# Shaping an antibody interface against an LprI-like domain

The target is a lysozyme inhibitor LprI-like N-terminal domain-containing protein from Mannheimia.

Target sequence: MKKYALLIMLPAMATAEVNYSSTFIKCRSNESNNVDLANCISEETNRQEKRLNKVYNQYLKTLSPNHSKAFKEAQRAWIKYKDLSVKAAAMEYEGGSLAGISSSYKYMDMTIEKADEIEKLLKEANSR

Starting antibody Fv, with each chain numbered sequentially: VH: EVQLLESGGGLVQPGGSLRLSCAASGFTSDLEGMNWVRQAPGKGLEWVSSIRVGIGFTYYADSVKGRFTISRDNSKNTLYLQMNSLRAEDTAVYYCAGSESLFNFDVWGQGTTVTVSS VL: DIQMTQSPSSLSASVGDRVTITCRSSQRIDDDLNWYQQKPGKAPKLLIFVADILQSGVPSRFRGSGSETDFTLTISGLQPEDSATYYCQQYESLPLTFGGGTKVEIK

Predicted structure:
Amino acid sequence: MKKYALLIMLPAMATAEVNYSSTFIKCRSNESNNVDLANCISEETNRQEKRLNKVYNQYLKTLSPNHSKAFKEAQRAWIKYKDLSVKAAAMEYEGGSLAGISSSYKYMDMTIEKADEIEKLLKEANSR
Amino acid sequence: EVQLLESGGGLVQPGGSLRLSCAASGFTSDLEGMNWVRQAPGKGLEWVSSIRVGIGFTYYADSVKGRFTISRDNSKNTLYLQMNSLRAEDTAVYYCAGSESLFNFDVWGQGTTVTVSS
Amino acid sequence: DIQMTQSPSSLSASVGDRVTITCRSSQRIDDDLNWYQQKPGKAPKLLIFVADILQSGVPSRFRGSGSETDFTLTISGLQPEDSATYYCQQYESLPLTFGGGTKVEIK
């Protein structure tokens, strides 16, 4: 009765999912070159950075002073991790035209994932 | 604490060029964005340009697009604004501002004055 | 471009007064609004972000409120050091735009 969780998890969780906005999905599906795709990514990044900023600051308001301090420290460490991850993503295609797109996608995806994570924390805090 | 210090302002003729610098100290990874905001004599604030620190995305006000270039030297923690084809209406105090949360101007320098006059 | 209209352009008040400054956007901007204080000859200072969140180190007599198109900065118990020009700024869309400013003077 207690041994099925490992196998079930592996097939269903092979890759992480990124929840792009419908605006981005439409923009990407209509583009025909790397310049247009880069514009789609830049615009989505701006939207998602706004969302991240909002949910982060709203969540901090729900926390005690000590918890808020700890959460801020964790967020600062995540920013450093994001910057290094974006640099590493660019190096996968170093010397090619895809380095800019790869790093831009990584930056956007990490921003969306963090905003989703904090939004979930905020919703949980508000349901109490 | 992050501190910002602008330099490179001065008197320049219309059509001329000037490069502003903003030296950052005490910050390293606390800022996600760096910005230029200007204020003409006796006027309000006007956003000029922004750069994202980690990815290097750049954004410009329409009034300066194609004439001004924002850039950052990661090794020196220094922000630049290259200003070309200067006009009288570019006369202002230029502030360097840092963003901890990308759309706020959390930290400001003291400003550097640019005067465009014949 | 989103235009930000501040009212009044200037006001005079006494120490201890409650002062209200309004900012109206030409389009809906959710709560993507900041407030800044600028004293003569000085750089601006961030007071409030996300319409109603106080920046660290800002006195609790400052309060932001509003959403969508109508926003308010309130100073409860005005102090001599609050004499300054106040600016709102939207970040819903580029270009980032500021209000025209409200000059607050102490009688």

All structures and binding effects described here are predicted by computation, not measured in experiments.

## The edges and the third heavy-chain loop

The first candidate makes three replacements: H:Asp30Gln, L:Asp30Gln and L:Ser93Gly. (H: and L: mark the antibody's heavy and light chains; unprefixed residues belong to the target.) H:Asp30 grazes Arg76, L:Asp30 forms a salt bridge with Lys54, and L:Ser93 brushes Lys50.

Predicted binding is about the same, so the starting design remains the reference, the best design so far. H:Gln30 packs against and hydrogen-bonds to Arg76, but L:Gln30 loses the salt bridge. The gain and loss may cancel.

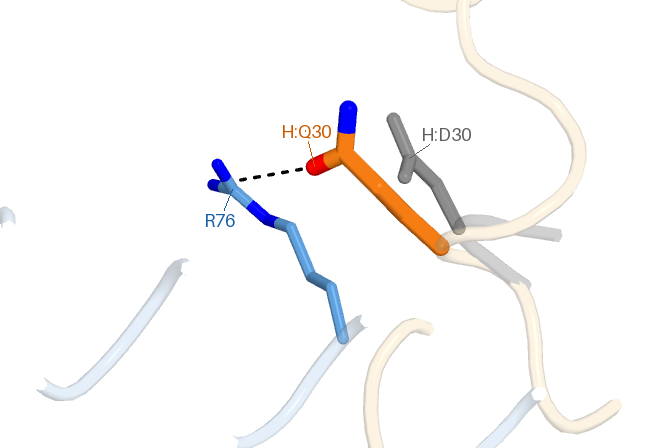
H:Asp30Gln beside Arg76, with the old side chain in gray, the new one in orange and target residues in blue. These views use one predicted model apiece and draw its polar contacts as dashes; only those that persist from model to model count as bonds in the text.

H:Asn104His changes a CDR-H3 residue that only skims Asn53. This candidate is predicted to bind more tightly and becomes the reference. The histidine makes just light contact with Asn53 and Asn57, while elsewhere H:Tyr59 gains a hydrogen bond to the Ser42 backbone and L:Asp32 packs against Lys50. The benefit may be indirect, through how the antibody sits.

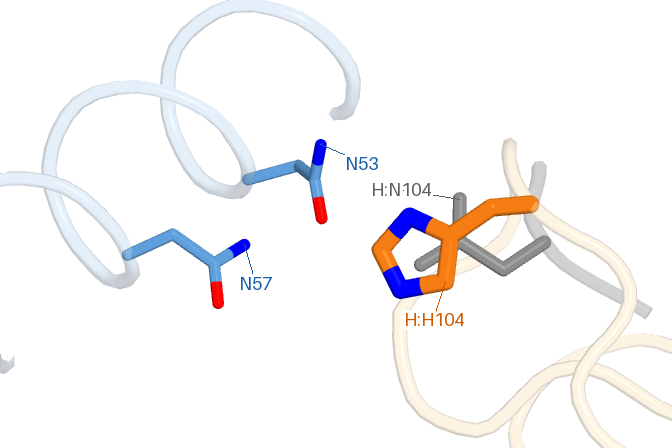
H:Asn104His with Asn53 and Asn57.

## Around Glu49 and Ser42

Next come H:Arg52Tyr, H:Leu102Pro and L:Asp31Asn. H:Arg52 hydrogen-bonds to Asn46 and forms a salt bridge with Glu49, which both it and H:Leu102 pack against. L:Asp31 pairs with Lys54.

The prediction hardly moves, and the reference stays. The tyrosine keeps the Asn46 bond and lies against Thr45, Glu49 and Tyr107, the proline barely reaches Glu49, and L:Asn31 hydrogen-bonds to Lys54. Broader packing may make up for the lost charge pairs.

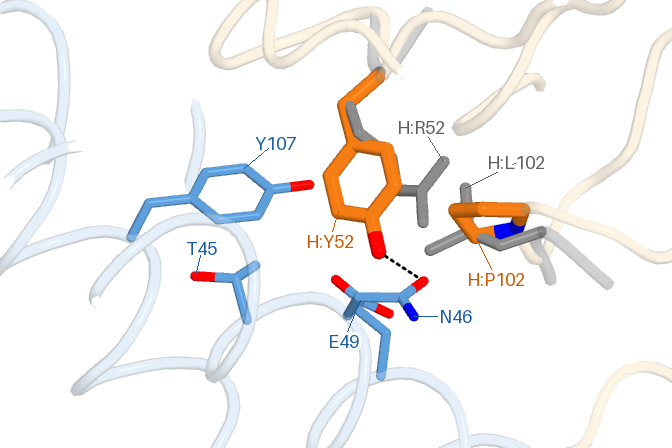
H:Arg52Tyr and H:Leu102Pro with Thr45, Asn46, Glu49 and Tyr107.

H:Tyr59Phe and L:Tyr91Phe each remove a hydroxyl. H:Tyr59 hydrogen-bonds to Ser42, including its backbone, and L:Tyr91 rests on Lys50. Predicted binding is essentially unchanged, and neither replacement is kept. L:Phe91 still rests on Lys50, but H:Phe59 only grazes Ser42, which suggests that those hydrogen bonds contribute little.

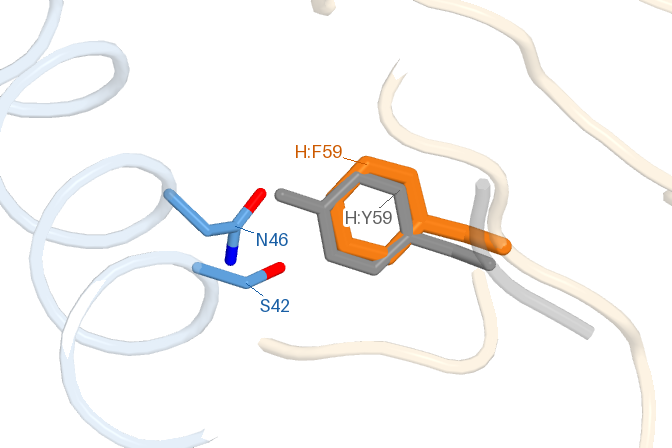
H:Tyr59Phe with Ser42 and Asn46.

Another candidate combines H:Tyr59Gly, H:Leu102Ile and L:Asp30Leu, at residues that contact Ser42, Glu49 and Lys54 respectively. It is predicted to bind more weakly and is dropped. The model cannot place it reliably, so its contacts offer no explanation. Losing a ring and a charge while reshaping CDR-H3 may be too much at once.

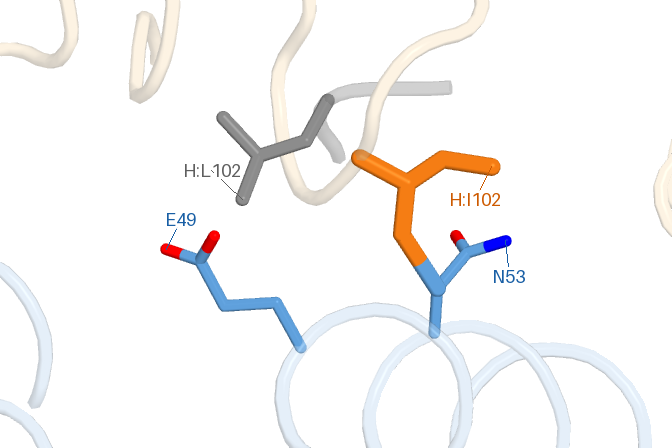
H:Leu102Ile with Glu49 and Asn53.

H:Leu102Arg and H:His104Tyr enlarge two CDR-H3 residues, the leucine lying on Glu49 and the histidine skimming Asn53 and Asn57. The pair is predicted to bind much more weakly, and the reference holds. Again no dependable binding position emerges. Crowding is plausible, even though an arginine near Glu49 looks attractive by charge.

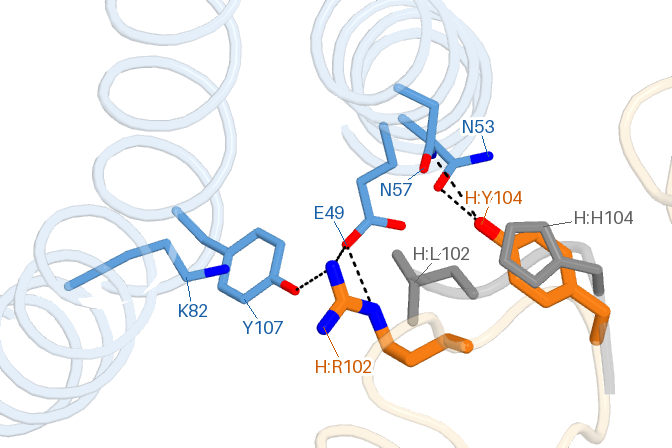
H:Leu102Arg and H:His104Tyr with Glu49, Asn53, Asn57, Lys82 and Tyr107.

H:Glu32Tyr, H:Leu102Met and H:His104Asn arrive together. H:Glu32 packs on Ile79 and forms a salt bridge with Lys82, while the other two touch Glu49 and, lightly, Asn53 and Asn57.

This candidate is predicted to bind more weakly and is set aside. H:Tyr32 hydrogen-bonds to Glu49 instead, H:Met102 covers Glu49 and Asn53, and H:Asn104 has no stable contact. H:Arg52 loses its Asn46 bond and its packing on Glu49, and H:Ile55 leaves Ser103. That disruption, along with undoing the helpful histidine, could account for the decline.

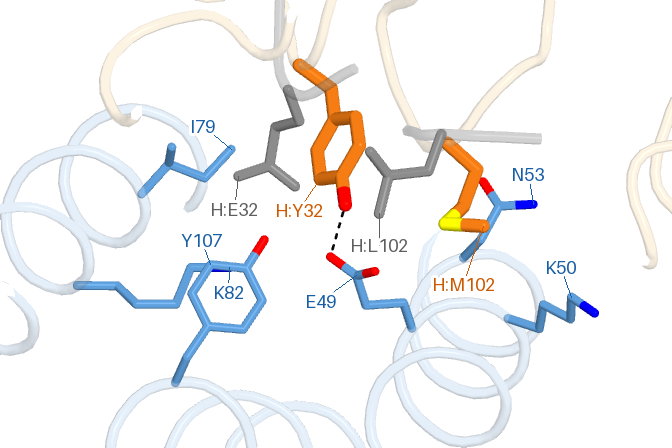
H:Glu32Tyr and H:Leu102Met with Glu49, Lys50, Asn53, Ile79, Lys82 and Tyr107.

## Charge pairs and the Lys50 patch

H:Arg52Met, L:Asp31Leu and L:Asp32Gly remove three charges. The arginine engages Asn46 and Glu49, both aspartates pair with Lys54, and L:Asp32 also packs against and pairs with Lys50.

The result is predicted to bind far more weakly and is discarded. With no trustworthy arrangement to inspect, the cause is uncertain. Two of these charges were removed earlier at no net cost, but those substitutes could still hydrogen-bond, which these side chains cannot.

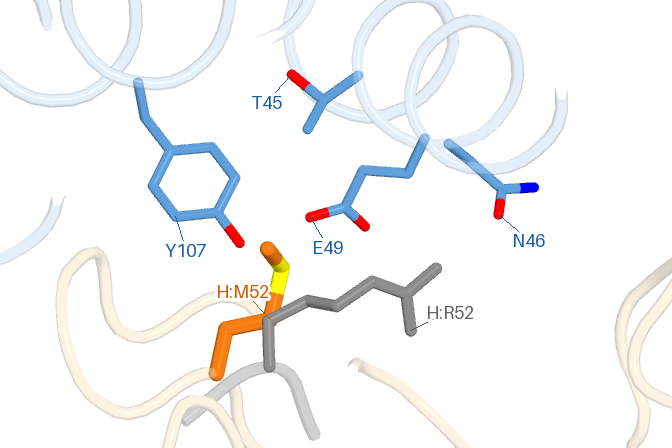
H:Arg52Met with Thr45, Asn46, Glu49 and Tyr107.

H:Phe103Val shrinks a CDR-H3 residue that spans Asn46, Glu49 and Lys50. On its own, it is predicted to make the antibody bind more weakly, so the phenylalanine stays. Valine reaches Lys50 and Asn53 but leaves the other two. With these neighbors, the ring's wider coverage seems useful.

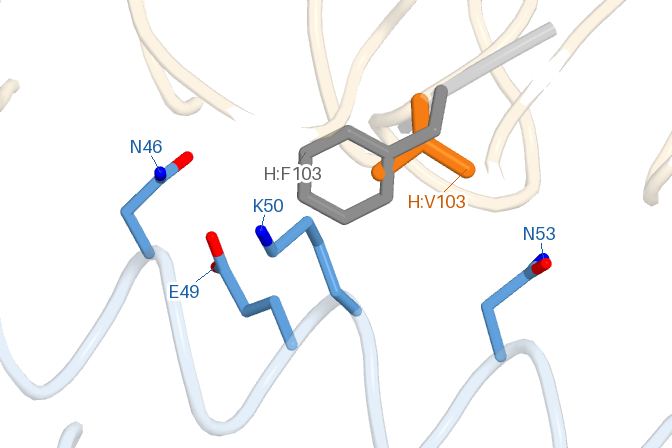
H:Phe103Val with Asn46, Glu49, Lys50 and Asn53.

## From Asp83 back to the central helix

The next candidate carries H:Glu32Arg, H:Gly54Ile and L:Leu96Glu. H:Glu32 contacts Ile79 and Lys82, H:Gly54 barely meets Asp83 and Tyr107, and L:Leu96 has no lasting target contact.

It is predicted to bind more tightly, and all three replacements enter the reference. H:Ile54 packs against Asp83, and H:Arg32 keeps Ile79 despite sitting near the like-charged Lys82. L:Glu96 makes no stable contact. Elsewhere, H:Phe103 shifts from Asn46 to Asn53, L:Val50 takes over Asn57 from L:Phe49, and L:Asp31 loses its salt bridge. Filling space beside Asp83 may help, but no replacement can be credited alone.

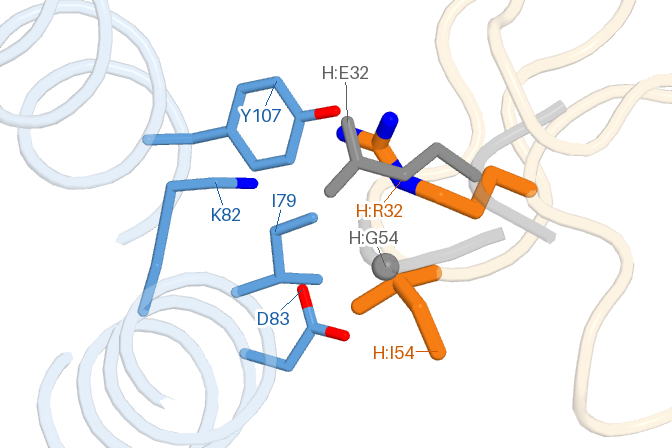
H:Glu32Arg and H:Gly54Ile with Ile79, Lys82, Asp83 and Tyr107.

H:Leu102Ser puts a small polar residue where leucine packs on Glu49. The candidate is predicted to bind more weakly and is not kept. Serine hardly touches Glu49, and although H:Arg32 gains a salt bridge with Asp83, packing is lost at H:Arg52, H:Phe103 and L:Val50. In this setting, the leucine appears to support the surrounding contacts.

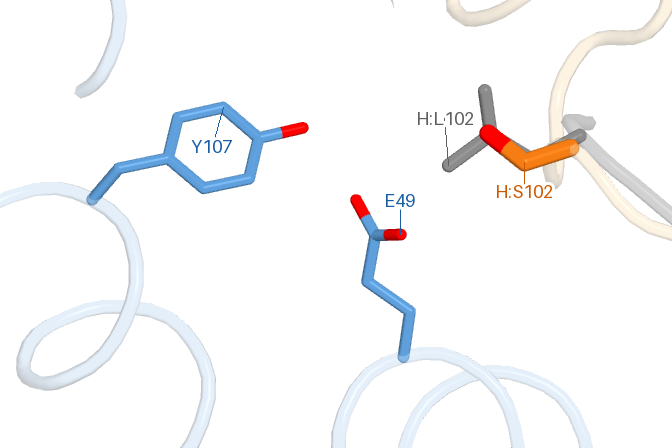
H:Leu102Ser with Glu49 and Tyr107.

H:Ile55Val, H:Phe103Gln and L:Glu92Asp follow. H:Ile55 lies on Ser103 and Tyr107, and H:Phe103 on Glu49, Lys50 and Asn53. L:Glu92 holds Lys50 through a salt bridge and a backbone hydrogen bond.

Together they are predicted to bind more weakly, leaving the reference in place. H:Val55 gives up Ser103, H:Gln103 gives up Glu49, and L:Asp92 keeps only the backbone bond. L:Tyr91 also slips off Lys50. Several small losses probably add up.

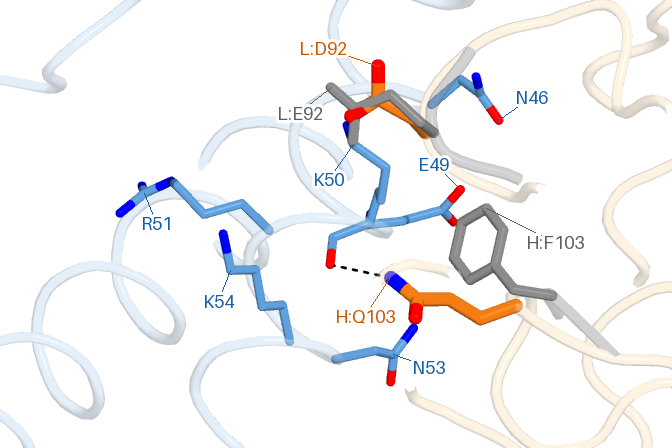
H:Phe103Gln and L:Glu92Asp with Asn46, Glu49, Lys50, Arg51, Asn53 and Lys54.

H:Arg52Phe and H:Leu102Ala alter two residues that pack on Glu49, the arginine also bonding to it and to Asn46. This pair is predicted to bind more weakly and is rejected. The ring covers Thr45, Asn46 and Glu49, the alanine has no steady contact, and H:Arg32 now pairs with Glu49. Unlike the earlier tyrosine, phenylalanine cannot hydrogen-bond to Asn46, though losing the leucine could equally be responsible.

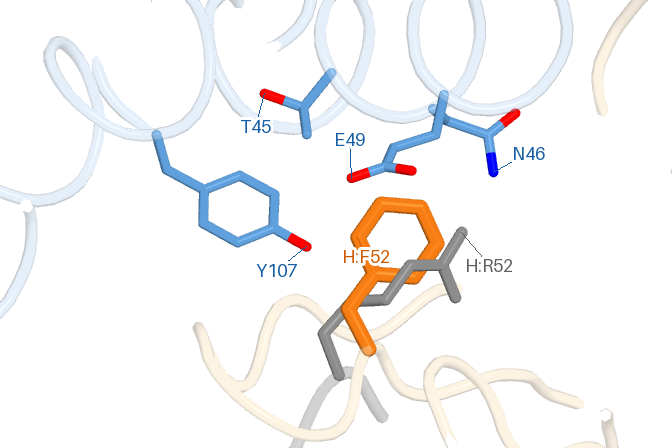
H:Arg52Phe with Thr45, Asn46, Glu49 and Tyr107.

## Where the two chains meet the lysines

H:Phe103Gln returns, now with L:Asp32Tyr and L:Tyr91Val. All three outgoing residues contact Lys50: L:Asp32 through a salt bridge, and the two rings through packing, with H:Phe103 also covering Glu49 and Asn53.

The combination is predicted to bind more tightly and becomes the reference. L:Tyr32 spreads across Lys50, Arg51 and Lys54. H:Gln103 and L:Val91 both pack on Lys50 and make backbone hydrogen bonds with it, the glutamine also touching Asn53. L:Glu92 loses its backbone bond, while H:Arg32 pairs with Asp83. Lysine and arginine have long hydrocarbon stems that suit an aromatic ring, and smaller neighbors may let the new tyrosine settle there.

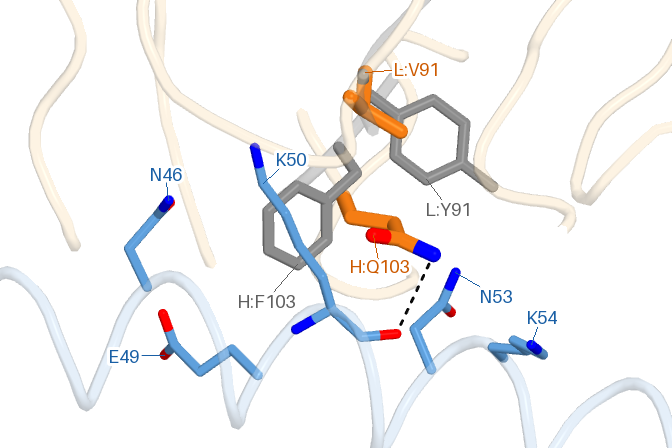
H:Phe103Gln and L:Tyr91Val with Asn46, Glu49, Lys50, Asn53 and Lys54.

L:Phe49Val trims a framework residue that is again packed against Asn57. Binding is predicted to stay about level, and the reference is retained. Valine only brushes Asn57, and L:Asp31 loses a hydrogen bond to Gln58, so these peripheral contacts seem to matter little.

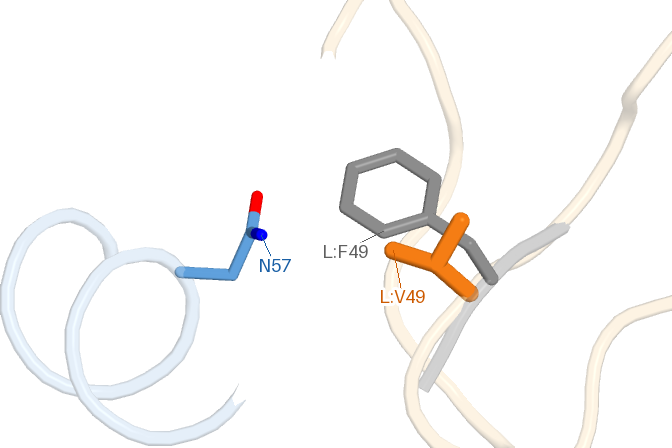
L:Phe49Val with Asn57.

## Inside the heavy-chain loops

H:Leu102Ser is now paired with H:Gln103Ala. In this reference the leucine packs on the target's Leu52, while the glutamine contacts Lys50 and Asn53.

The candidate is predicted to bind more tightly, and both replacements carry forward. H:Ser102 lightly touches Glu49 and Lys50, H:Ala103 still packs on Lys50 and Asn53, and H:His104 gains a hydrogen bond to Asn53. H:Arg52 ends up near the like-charged Lys50. Since the same serine was unfavorable earlier, its effect seems to depend on context: a slimmer loop may fit better once the light chain has been reshaped around Lys50.

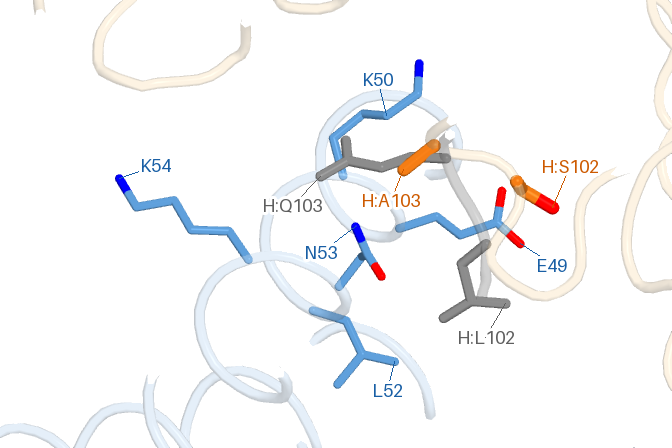
H:Gln103Ala and H:Leu102Ser with Glu49, Lys50, Leu52, Asn53 and Lys54.

H:Gly33Ala and H:Ser99Gly change two residues with no stable target contact. This candidate is predicted to bind more tightly and becomes the reference. Neither new residue holds the target, yet H:Ile55 gains packing on Ser104, H:Phe57 reaches Ile41, and H:Ser101 hydrogen-bonds to Asn53. The replacements may work by adjusting the shape of the loops.

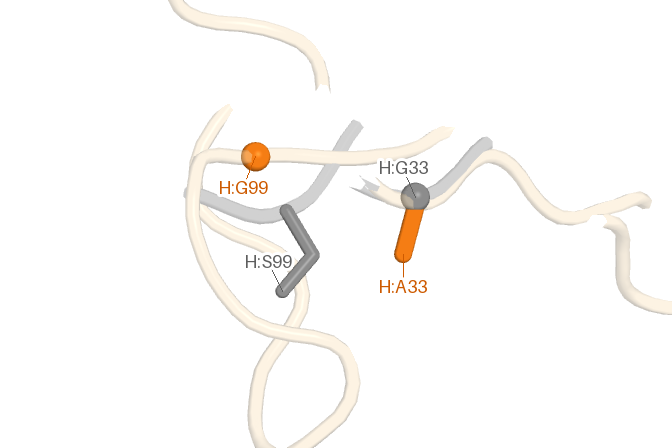
H:Gly33Ala and H:Ser99Gly, with no target residue close enough to be drawn.

## The whole interface

That last reference is the best design overall, and it is predicted to bind much more tightly than the start. Its heavy chain carries H:Glu32Arg, H:Gly33Ala, H:Gly54Ile, H:Ser99Gly, H:Leu102Ser, H:Phe103Ala and H:Asn104His. Its light chain carries L:Asp32Tyr, L:Tyr91Val and L:Leu96Glu.

Final sequence: VH: EVQLLESGGGLVQPGGSLRLSCAASGFTSDLRAMNWVRQAPGKGLEWVSSIRVIIGFTYYADSVKGRFTISRDNSKNTLYLQMNSLRAEDTAVYYCAGGESSAHFDVWGQGTTVTVSS VL: DIQMTQSPSSLSASVGDRVTITCRSSQRIDDYLNWYQQKPGKAPKLLIFVADILQSGVPSRFRGSGSETDFTLTISGLQPEDSATYYCQQVESLPETFGGGTKVEIK

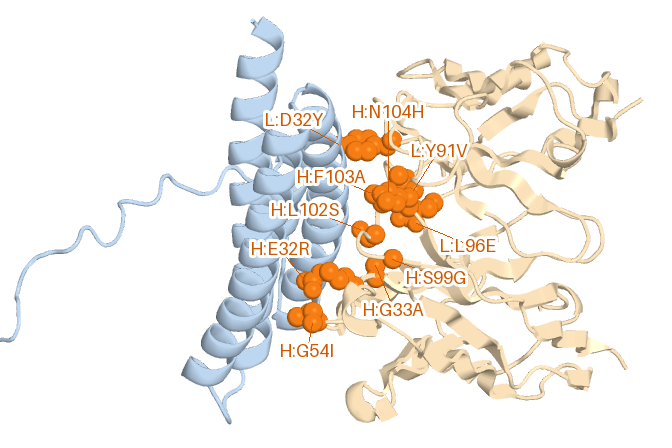
The final complex, with the target in pale blue, the antibody in pale orange and side chains that differ from the start as orange spheres.

The predictions favor a close fit along the target helix bearing Glu49, Lys50, Asn53 and Lys54. Around Lys50, they favor an aromatic L:Tyr32 beside a compact L:Val91, with the acidic L:Glu96 forming a salt bridge in the final model. In that setting, CDR-H3 does best with small H:Ser102 and H:Ala103, flanked by H:Ser101 and H:His104 hydrogen-bonding to Asn53.

At H:52, the favored side chain can hydrogen-bond to Asn46, as arginine and tyrosine do. Nonpolar H:Ile54, H:Ile55 and H:Phe57 cover Asp83, the Ser103 to Tyr107 patch and the Ile41 to Thr45 stretch, respectively. H:Arg32 pairs with Asp83, and acidic residues meet Arg76, Lys54 and Lys61 at the edges. The H:Tyr59 hydroxyl and the L:Phe49 ring appear dispensable.

The predictions argue against enlarging H:102 and H:104 together, stripping several polar contacts at once, or shrinking H:102 or H:103 alone while the original residues still surround Lys50.